# Mutations at the interface of a nanobody and the thioesterase PaaI

An arginine on a β-strand marked the site studied on PaaI, a bacterial acyl-coenzyme A thioesterase. Beside it lay a patch of valine and leucine, bordered by charged residues. All structures and outcomes came from computational prediction, and no binding was measured.

Target sequence: MMASSRANLEFLKRYFARDVFAESCGIELVEASNGTATAVVRIEERHLNGIGIVHGGLLFTLADMAFAAAAHTRGHVSVSVSSTISYIKAGRGKTLLAKAREIARNRRLATYAVDLVDETGEVIAAFQGLAYVKNDPLPDLGE

Starting nanobody: QVQLQESGGGLVQAGGSLRLSCAASGNISSLYFMGWYRQAPGKEREFVAAIDRDGRTHYADSVKGRFTISRDNAKNTVYLQMNSLKPEDTAVYYCASTTADYWGQGTQVTVSS

A model of the two together, with the target as the first chain:
Amino acid sequence: MMASSRANLEFLKRYFARDVFAESCGIELVEASNGTATAVVRIEERHLNGIGIVHGGLLFTLADMAFAAAAHTRGHVSVSVSSTISYIKAGRGKTLLAKAREIARNRRLATYAVDLVDETGEVIAAFQGLAYVKNDPLPDLGE
Amino acid sequence: QVQLQESGGGLVQAGGSLRLSCAASGNISSLYFMGWYRQAPGKEREFVAAIDRDGRTHYADSVKGRFTISRDNAKNTVYLQMNSLKPEDTAVYYCASTTADYWGQGTQVTVSS
Repeated sequence: MMASSRANLEFLKRYFARDVFAESCGIELVEASNGTATAVVRIEERHLNGIGIVHGGLLFTLADMAFAAAAHTRGHVSVSVSSTISYIKAGRGKTLLAKAREIARNRRLATYAVDLVDETGEVIAAFQGLAYVKNDPLPDLGE
Repeated sequence: QVQLQESGGGLVQAGGSLRLSCAASGNISSLYFMGWYRQAPGKEREFVAAIDRDGRTHYADSVKGRFTISRDNAKNTVYLQMNSLKPEDTAVYYCASTTADYWGQGTQVTVSS
């Protein structure tokens, strides 16, 4: 089955490429469809906090990208209303992923759970986000 | 949906080698991490090795230098080459992708002293 041109992974990668902050962090979208998305980052020294573990702000940004991408798989512009992250374990992995899944939605609101995991599959943080779904369809980005 | 099936387990003498294979029913190129885990009787399942889509590998300290993970996306297969096996490597070995929560049924490896 071919993915929709408005909501498939390749479209969303181009759509979110304009997020210079996430791009500067090295965050990459690697899966997105049907209310799910996965974003990845390879950890570099610049991502560490003062005690040498992954910065909580990086974890939030990684989760936020996956959350945003998952929300946009449905084809409408969505904006964040609120987000909460719980840091469960120190981030010492070399590659971290955020795996977003849709919990529920209606015409105006959609809620997502995001698990942040390291290369061993261990959950290091949990994130929940609430998105407001706008009437605007995703724009045509052309070629 | 991906189904994973391990093979290549068996009985081997300490110091010996085995190669485990994990065949996937679906295209594993979309699965960012593939990995191997093991569980010995009475113990929790533990991480052994992982390989990402770009071929980068990660290993548990207990197996570094002895085990090598690889993936062949064209054949939809992940491998674990296990060298210099020790009795403490005895376990059921599972192939998995934790990014998509897919697990195989496991293959028994028994290392005799």

Residues were numbered sequentially along each chain, not by an antibody scheme. The starting binder surrounded the target's R42 with Y32, D52, D54 and R56, while its framework residues Y37 and F47 met the target's T120. This design was the initial running best.

## D52→N

The binder's D52, in CDR2, formed a salt bridge with the target's R42. As a result of D52→N, much of the predicted affinity was lost. The mutant could not be placed reliably on the target. Asparagine has nearly the shape of aspartate but no charge, so the charge was probably what mattered.

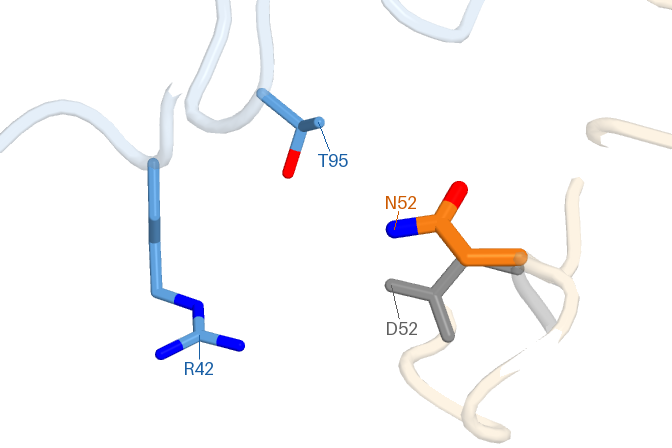
D52→N near the target's R42 and T95, with the old side chain in gray, the new one in orange and target residues in blue. Here and below, any dashes link polar atoms that lie close in one sampled model; the text follows the consensus of the predictions, so the two can differ.

## Y32→N, R56→D and T99→N

Y32 (CDR1) lay against the target's V30, V40 and L97 and hydrogen-bonded to R42. R56 (CDR2) rested on R42 despite their like charges, and T99 (CDR3) touched L97. Compared with the running best, these mutations produced far looser predicted binding. No dependable pose emerged. Small polar residues may have covered the hydrophobic patch poorly, though the mutations were not separated.

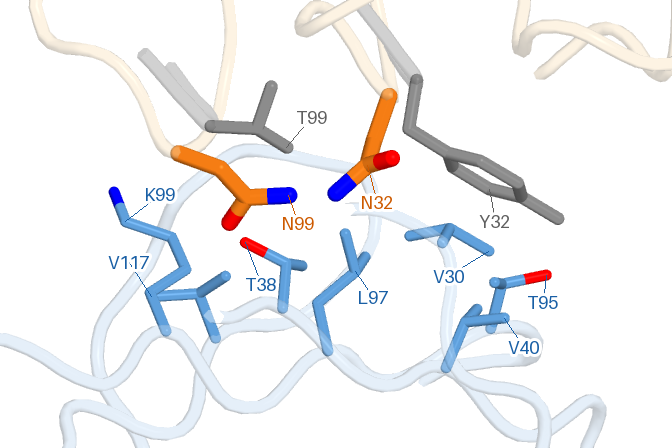
Y32→N and T99→N, overlaid on the earlier pose, near the target's V30, V40 and L97.

## F33→L, H58→S and T99→V

F33 (CDR1) contacted the target's T95, L97 and E119, H58 (CDR2) contacted K94 and E119, and T99 touched L97. The combination seemed to help predicted binding, and the mutant became the running best.

L33 retained L97 and E119, S58 hydrogen-bonded to E119, and V99 lay against the target's E31 and T38. The binder's S29 gained a hydrogen bond to the V30 backbone and its A50 reached E119, while Y32 lost its bond to R42. Smaller side chains may have let the binder settle around E119, but no single mutation could be credited.

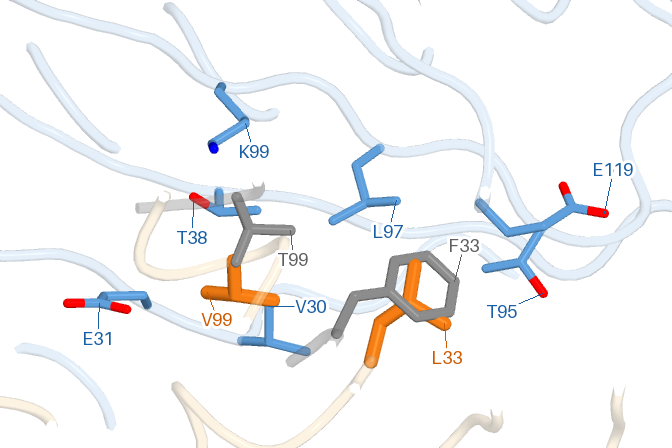
T99→V and F33→L with the target's E31, T38, L97 and E119.

## D54→K and S58→R

D54 (CDR2) formed a salt bridge with the target's R42, and S58 hydrogen-bonded to E119. Applied to this binder, the pair was predicted to be strongly detrimental. K54 made no lasting contact. R58 paired with E119 and bonded to the target's R92 backbone, but the binder's T57 lost its backbone bond to K94. Repulsion from R42 or crowding at position 58 may have outweighed the new contacts.

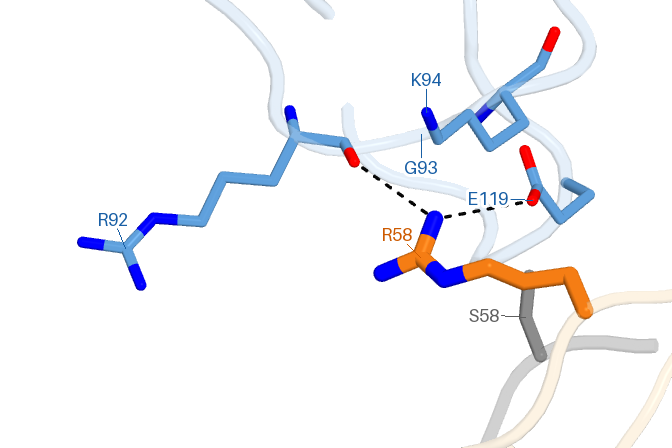
S58→R with the target's R92, K94 and E119.

## D54→G

This mutation removed the side chain that lay against the target's R42 in a salt bridge. Grafting it onto the running best improved the predicted grip, and it was carried forward. G54 only grazed R42, while the binder's D52 kept its salt bridge and gained a hydrogen bond to T95. The flexibility of glycine may have let CDR2 seat better.

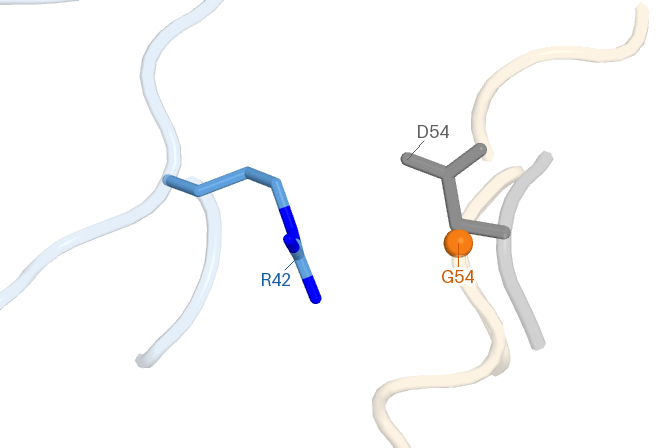
D54→G beside the target's R42.

## Y32→E, R56→H and D101→R

Y32 covered the target's V30 and V40, and D101 (CDR3) brushed K99. R56 now lay along R42 and K94, bonded to the I43 and K94 backbones, and formed a salt bridge with E44. With these mutations, predicted affinity fell sharply. The binding mode was left uncertain. Glutamate would put charge on the valines, and histidine probably lacked the reach of arginine.

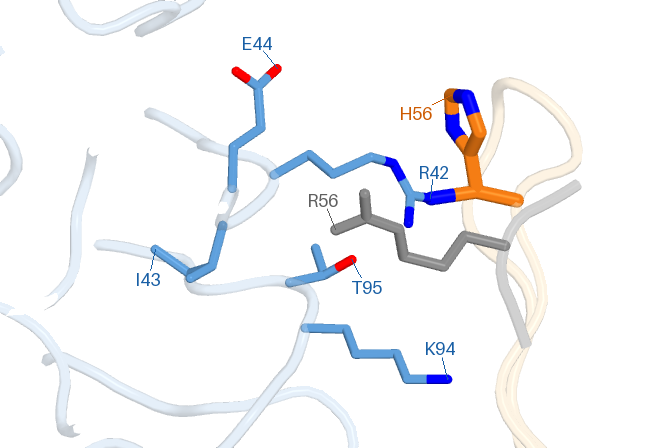
R56→H with the target's R42, I43, E44 and K94.

## L33→Y and R56→F

L33 touched the target's L97 and E119, and R56 bridged I43, E44 and K94. Relative to the running best, the aromatic pair gave much weaker modelled binding. No trustworthy pose was found. Phenylalanine cannot make the polar side-chain bonds of arginine, and tyrosine may have been too bulky at position 33.

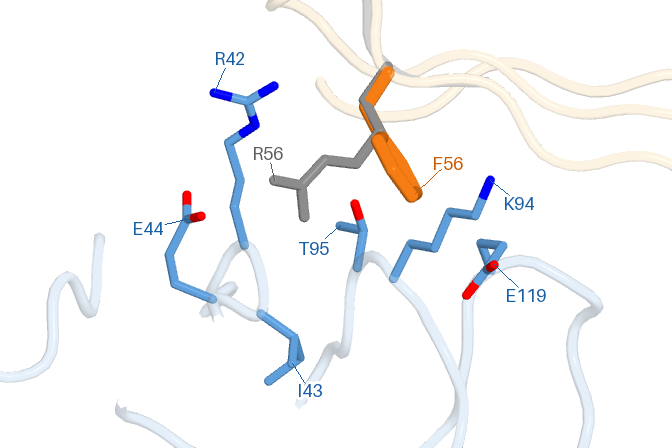
L33→Y and R56→F were overlaid together on the earlier pose, with R56→F shown near the target's R42, E44 and K94.

## S30→R

The binder's S30, in CDR1, had no persistent contact with the target. The S30→R change seemed to hurt predicted binding badly. R30 formed a salt bridge with the target's E31, and D101 formed one with K99. However, the binder's S29 and V99 left the target's V30, and T98 left L97. The charge pairs may have drawn the loops off the hydrophobic patch.

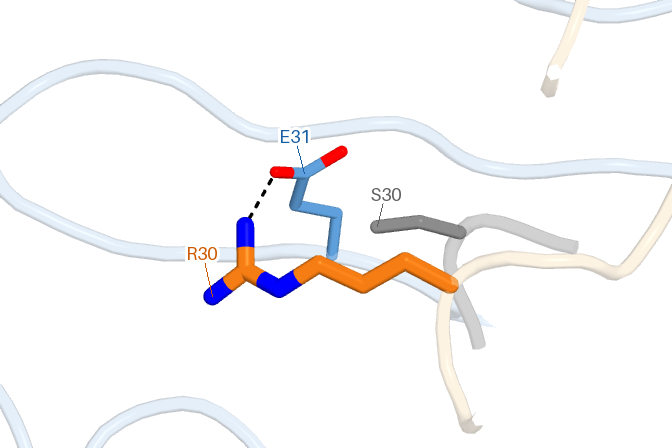
S30→R with the target's E31.

## Y32→R, D52→M and S58→R

Y32 covered the target's V30 and V40, D52 engaged R42 and T95, and S58 bonded to E119. Together, the mutations were predicted to be highly unfavorable for binding. The complex could not be modelled with confidence. Losing the charge at position 52 might alone have sufficed, as it had with D52→N.

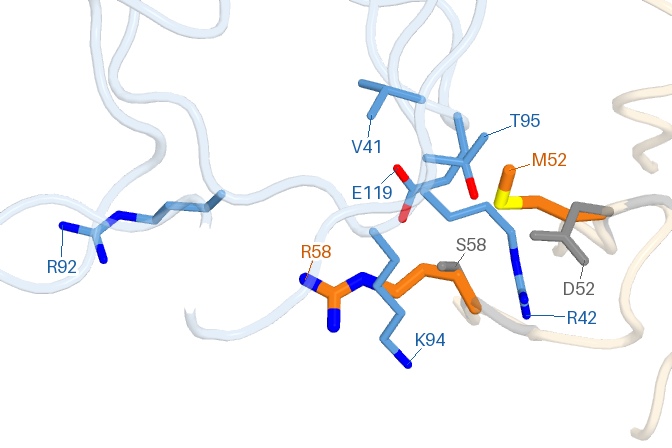
S58→R and D52→M, overlaid on the earlier pose, near the target's R42, T95 and E119.

## L33→K, S58→A and V99→S

L33 contacted the target's L97 and E119, S58 bonded to E119, and V99 now rested on V30, T38 and L97. Grafting these mutations onto the running best greatly loosened its predicted grip. The pose was unresolved. Reduced hydrophobic cover and the missing serine hydroxyl at position 58 were both plausible causes.

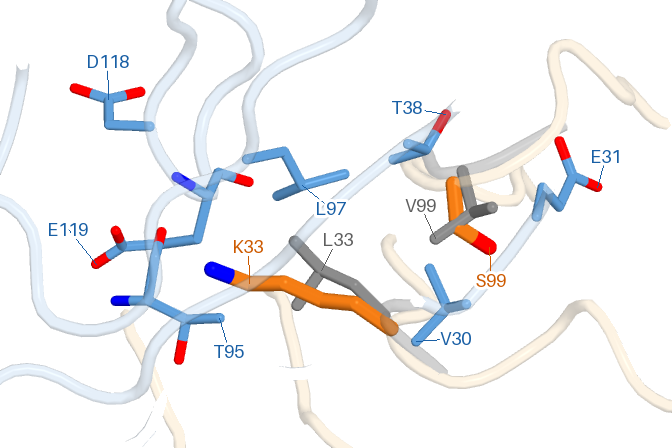
L33→K and V99→S, overlaid on the earlier pose, near the target's V30, L97 and E119.

## L33→G

Here the leucine touching the target's L97 and E119 was mutated alone. As a result, predicted affinity dropped steeply. No reliable placement remained. Glycine probably left a cavity or made the loop too flexible.

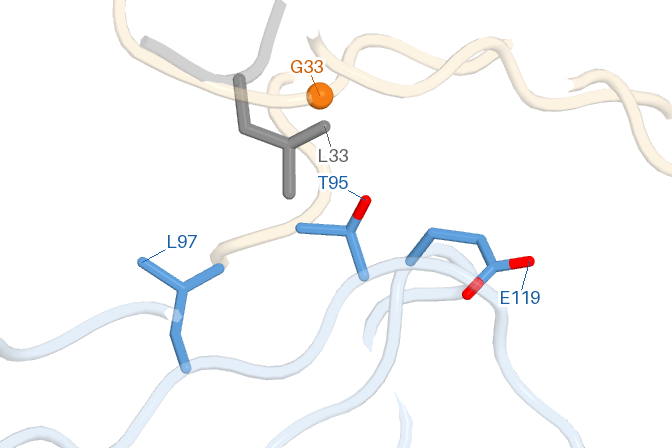
L33→G with the target's T95, L97 and E119.

## R53→N

R53, in CDR2, formed a salt bridge with the target's E28. Compared with the running best, R53→N produced looser predicted binding. N53 and Y32 both hydrogen-bonded to the target's R42, and D52 lost its bond to T95. Asparagine may have disturbed the arrangement around R42.

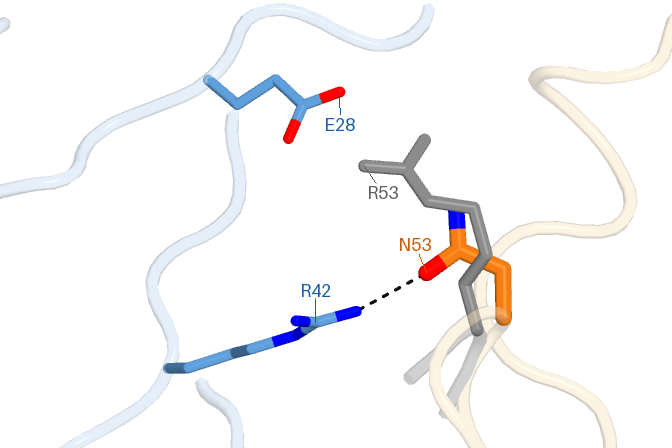
R53→N with the target's E28 and R42.

## S30→G, T98→N and V99→I

S30 lacked stable contacts, T98 (CDR3) touched the target's L97 and made a backbone bond to K99, and V99 rested on V30, T38 and L97. The set seemed to hurt modelled binding.

G30 grazed V30 and N98 kept the threonine's contacts, but I99 moved toward the target's V117, E119 and G121. The binder's S29 no longer lay against V30, and Y37 lost its bond to the T120 backbone. The larger isoleucine may have shifted the pose, though its effect was not isolated.

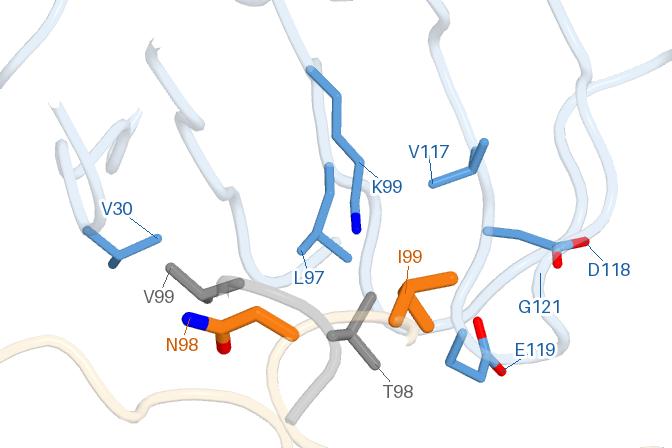
V99→I and T98→N, with the old binder overlaid on the new pose, near the target's L97, K99, V117 and E119.

## I28→K, R56→F and T98→G

I28 (CDR1) had no regular target contact, R56 bridged the target's I43, E44 and K94, and T98 engaged L97 and K99. Applied to this binder, the mutations were predicted to be severely detrimental.

K28 stayed clear of the target, and G98 kept only the backbone bond to K99. F56 still lay against R42 and K94 but made none of the arginine's polar bonds, which probably contributed. The binder's Y37 and D52 also lost their bonds to T120 and T95.

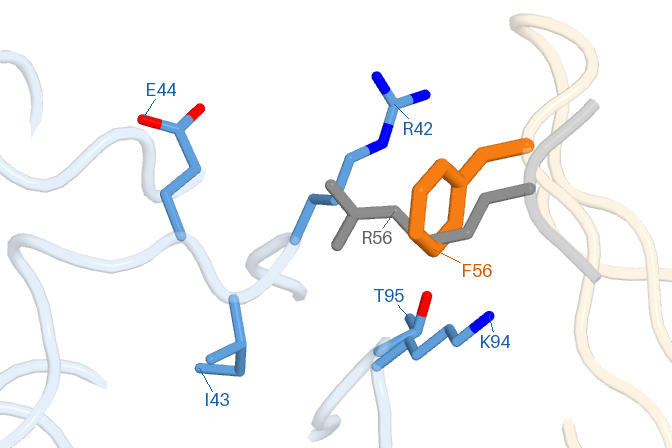
R56→F with the target's R42, I43, E44 and K94.

## R53→M

Methionine replaced the arginine paired with the target's E28. Grafting it onto the running best left the predicted grip essentially unchanged, and it was not kept. M53 made no sustained contact. The salt bridge therefore appeared dispensable, suggesting that the cost of R53→N came from the asparagine itself.

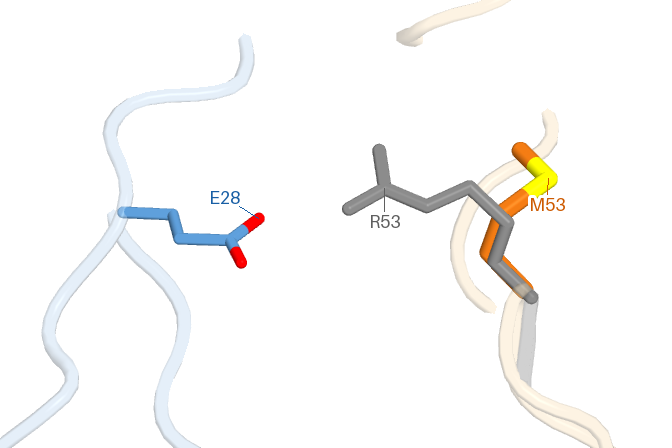
R53→M near the target's E28.

## Y32→R and T57→I

Y32 covered the target's V30 and V40, and T57 (CDR2) made a backbone bond to K94. As a result of the pair, a large loss of affinity was predicted. No convincing pose was obtained. Arginine would bring charge to the valines, close to R42, although T57→I may also have contributed.

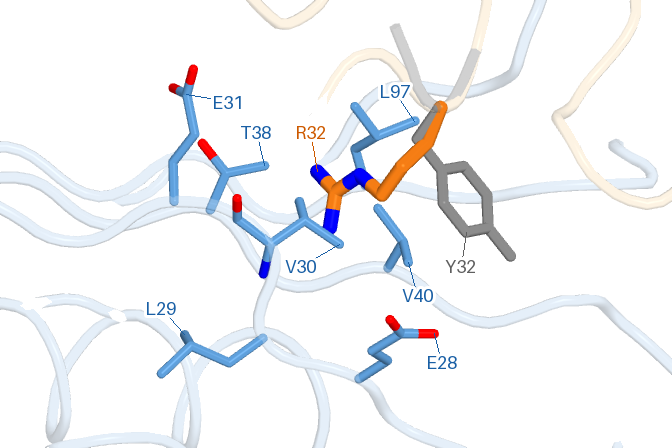
Y32→R, overlaid on the earlier pose, near the target's E28, V30 and V40.

## S29→E and R53→I

S29 (CDR1) touched the target's V30 and bonded to its backbone, and R53 paired with E28. Compared with the running best, the mutant showed tighter predicted binding and was retained.

E29 kept contact with V30 and reached a target helix, lying against L9 and forming a salt bridge with K13 despite the nearby E10. I53 made no lasting contact, while Y32 bonded to E28 and rested on R42. The neutral result of R53→M pointed toward E29 as the source of the gain, but neither mutation was tested alone.

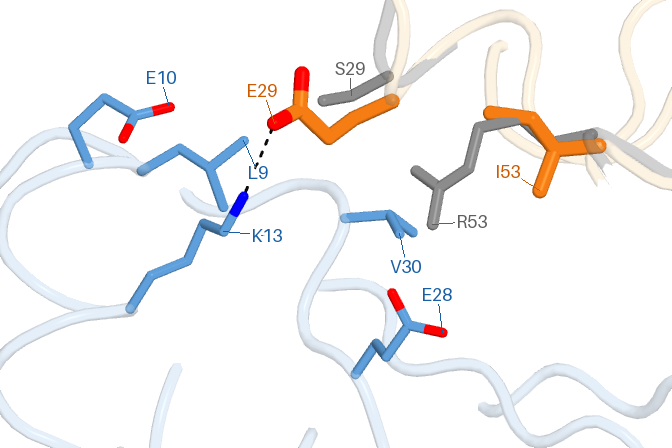
S29→E and R53→I with the target's L9, E10, K13, E28 and V30.

## The resulting design

The best design overall carried S29→E, F33→L, R53→I, D54→G, H58→S and T99→V. It was predicted to bind far better than the starting nanobody, with a confidently modelled interface.

Final sequence: QVQLQESGGGLVQAGGSLRLSCAASGNIESLYLMGWYRQAPGKEREFVAAIDIGGRTSYADSVKGRFTISRDNAKNTVYLQMNSLKPEDTAVYYCASTVADYWGQGTQVTVSS

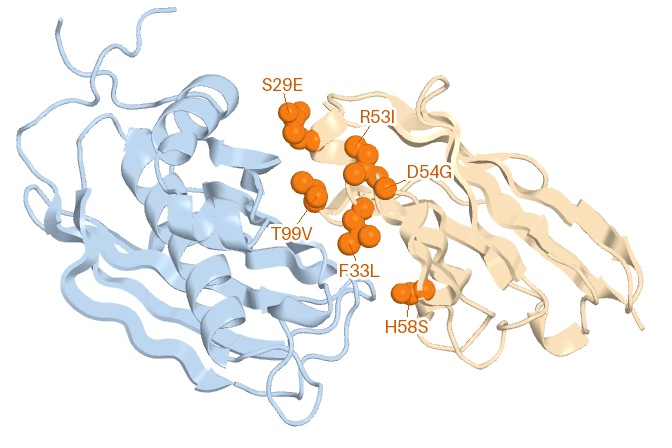
The final complex, with the target in pale blue, the binder in pale orange and side chains that differ from the start as orange spheres.

## What the target asked of a binder

At the target's R42, the predictions favored aspartate at binder position 52 and a flexible glycine at 54. Arginine at 56 supplied polar bonds to the target's I43, E44 and K94. The patch of V30, V40 and L97 suited tyrosine at 32 and valine at 99, with T98 bonding to K99 through its backbone. Near E119, leucine at 33 and a small hydrogen-bonding serine at 58 were favored. Glutamate at 29 extended the interface to L9 and K13, and position 53 tolerated nonpolar residues. Much of this evidence came from combined mutations.

The predictions argued against neutralizing D52, removing the side chain at 33, or placing arginine at 30 or asparagine at 53. Every mutant that replaced Y32 or R56 also fared much worse, though always alongside other mutations. New salt bridges were not favored when they came at the expense of hydrophobic packing or backbone hydrogen bonds.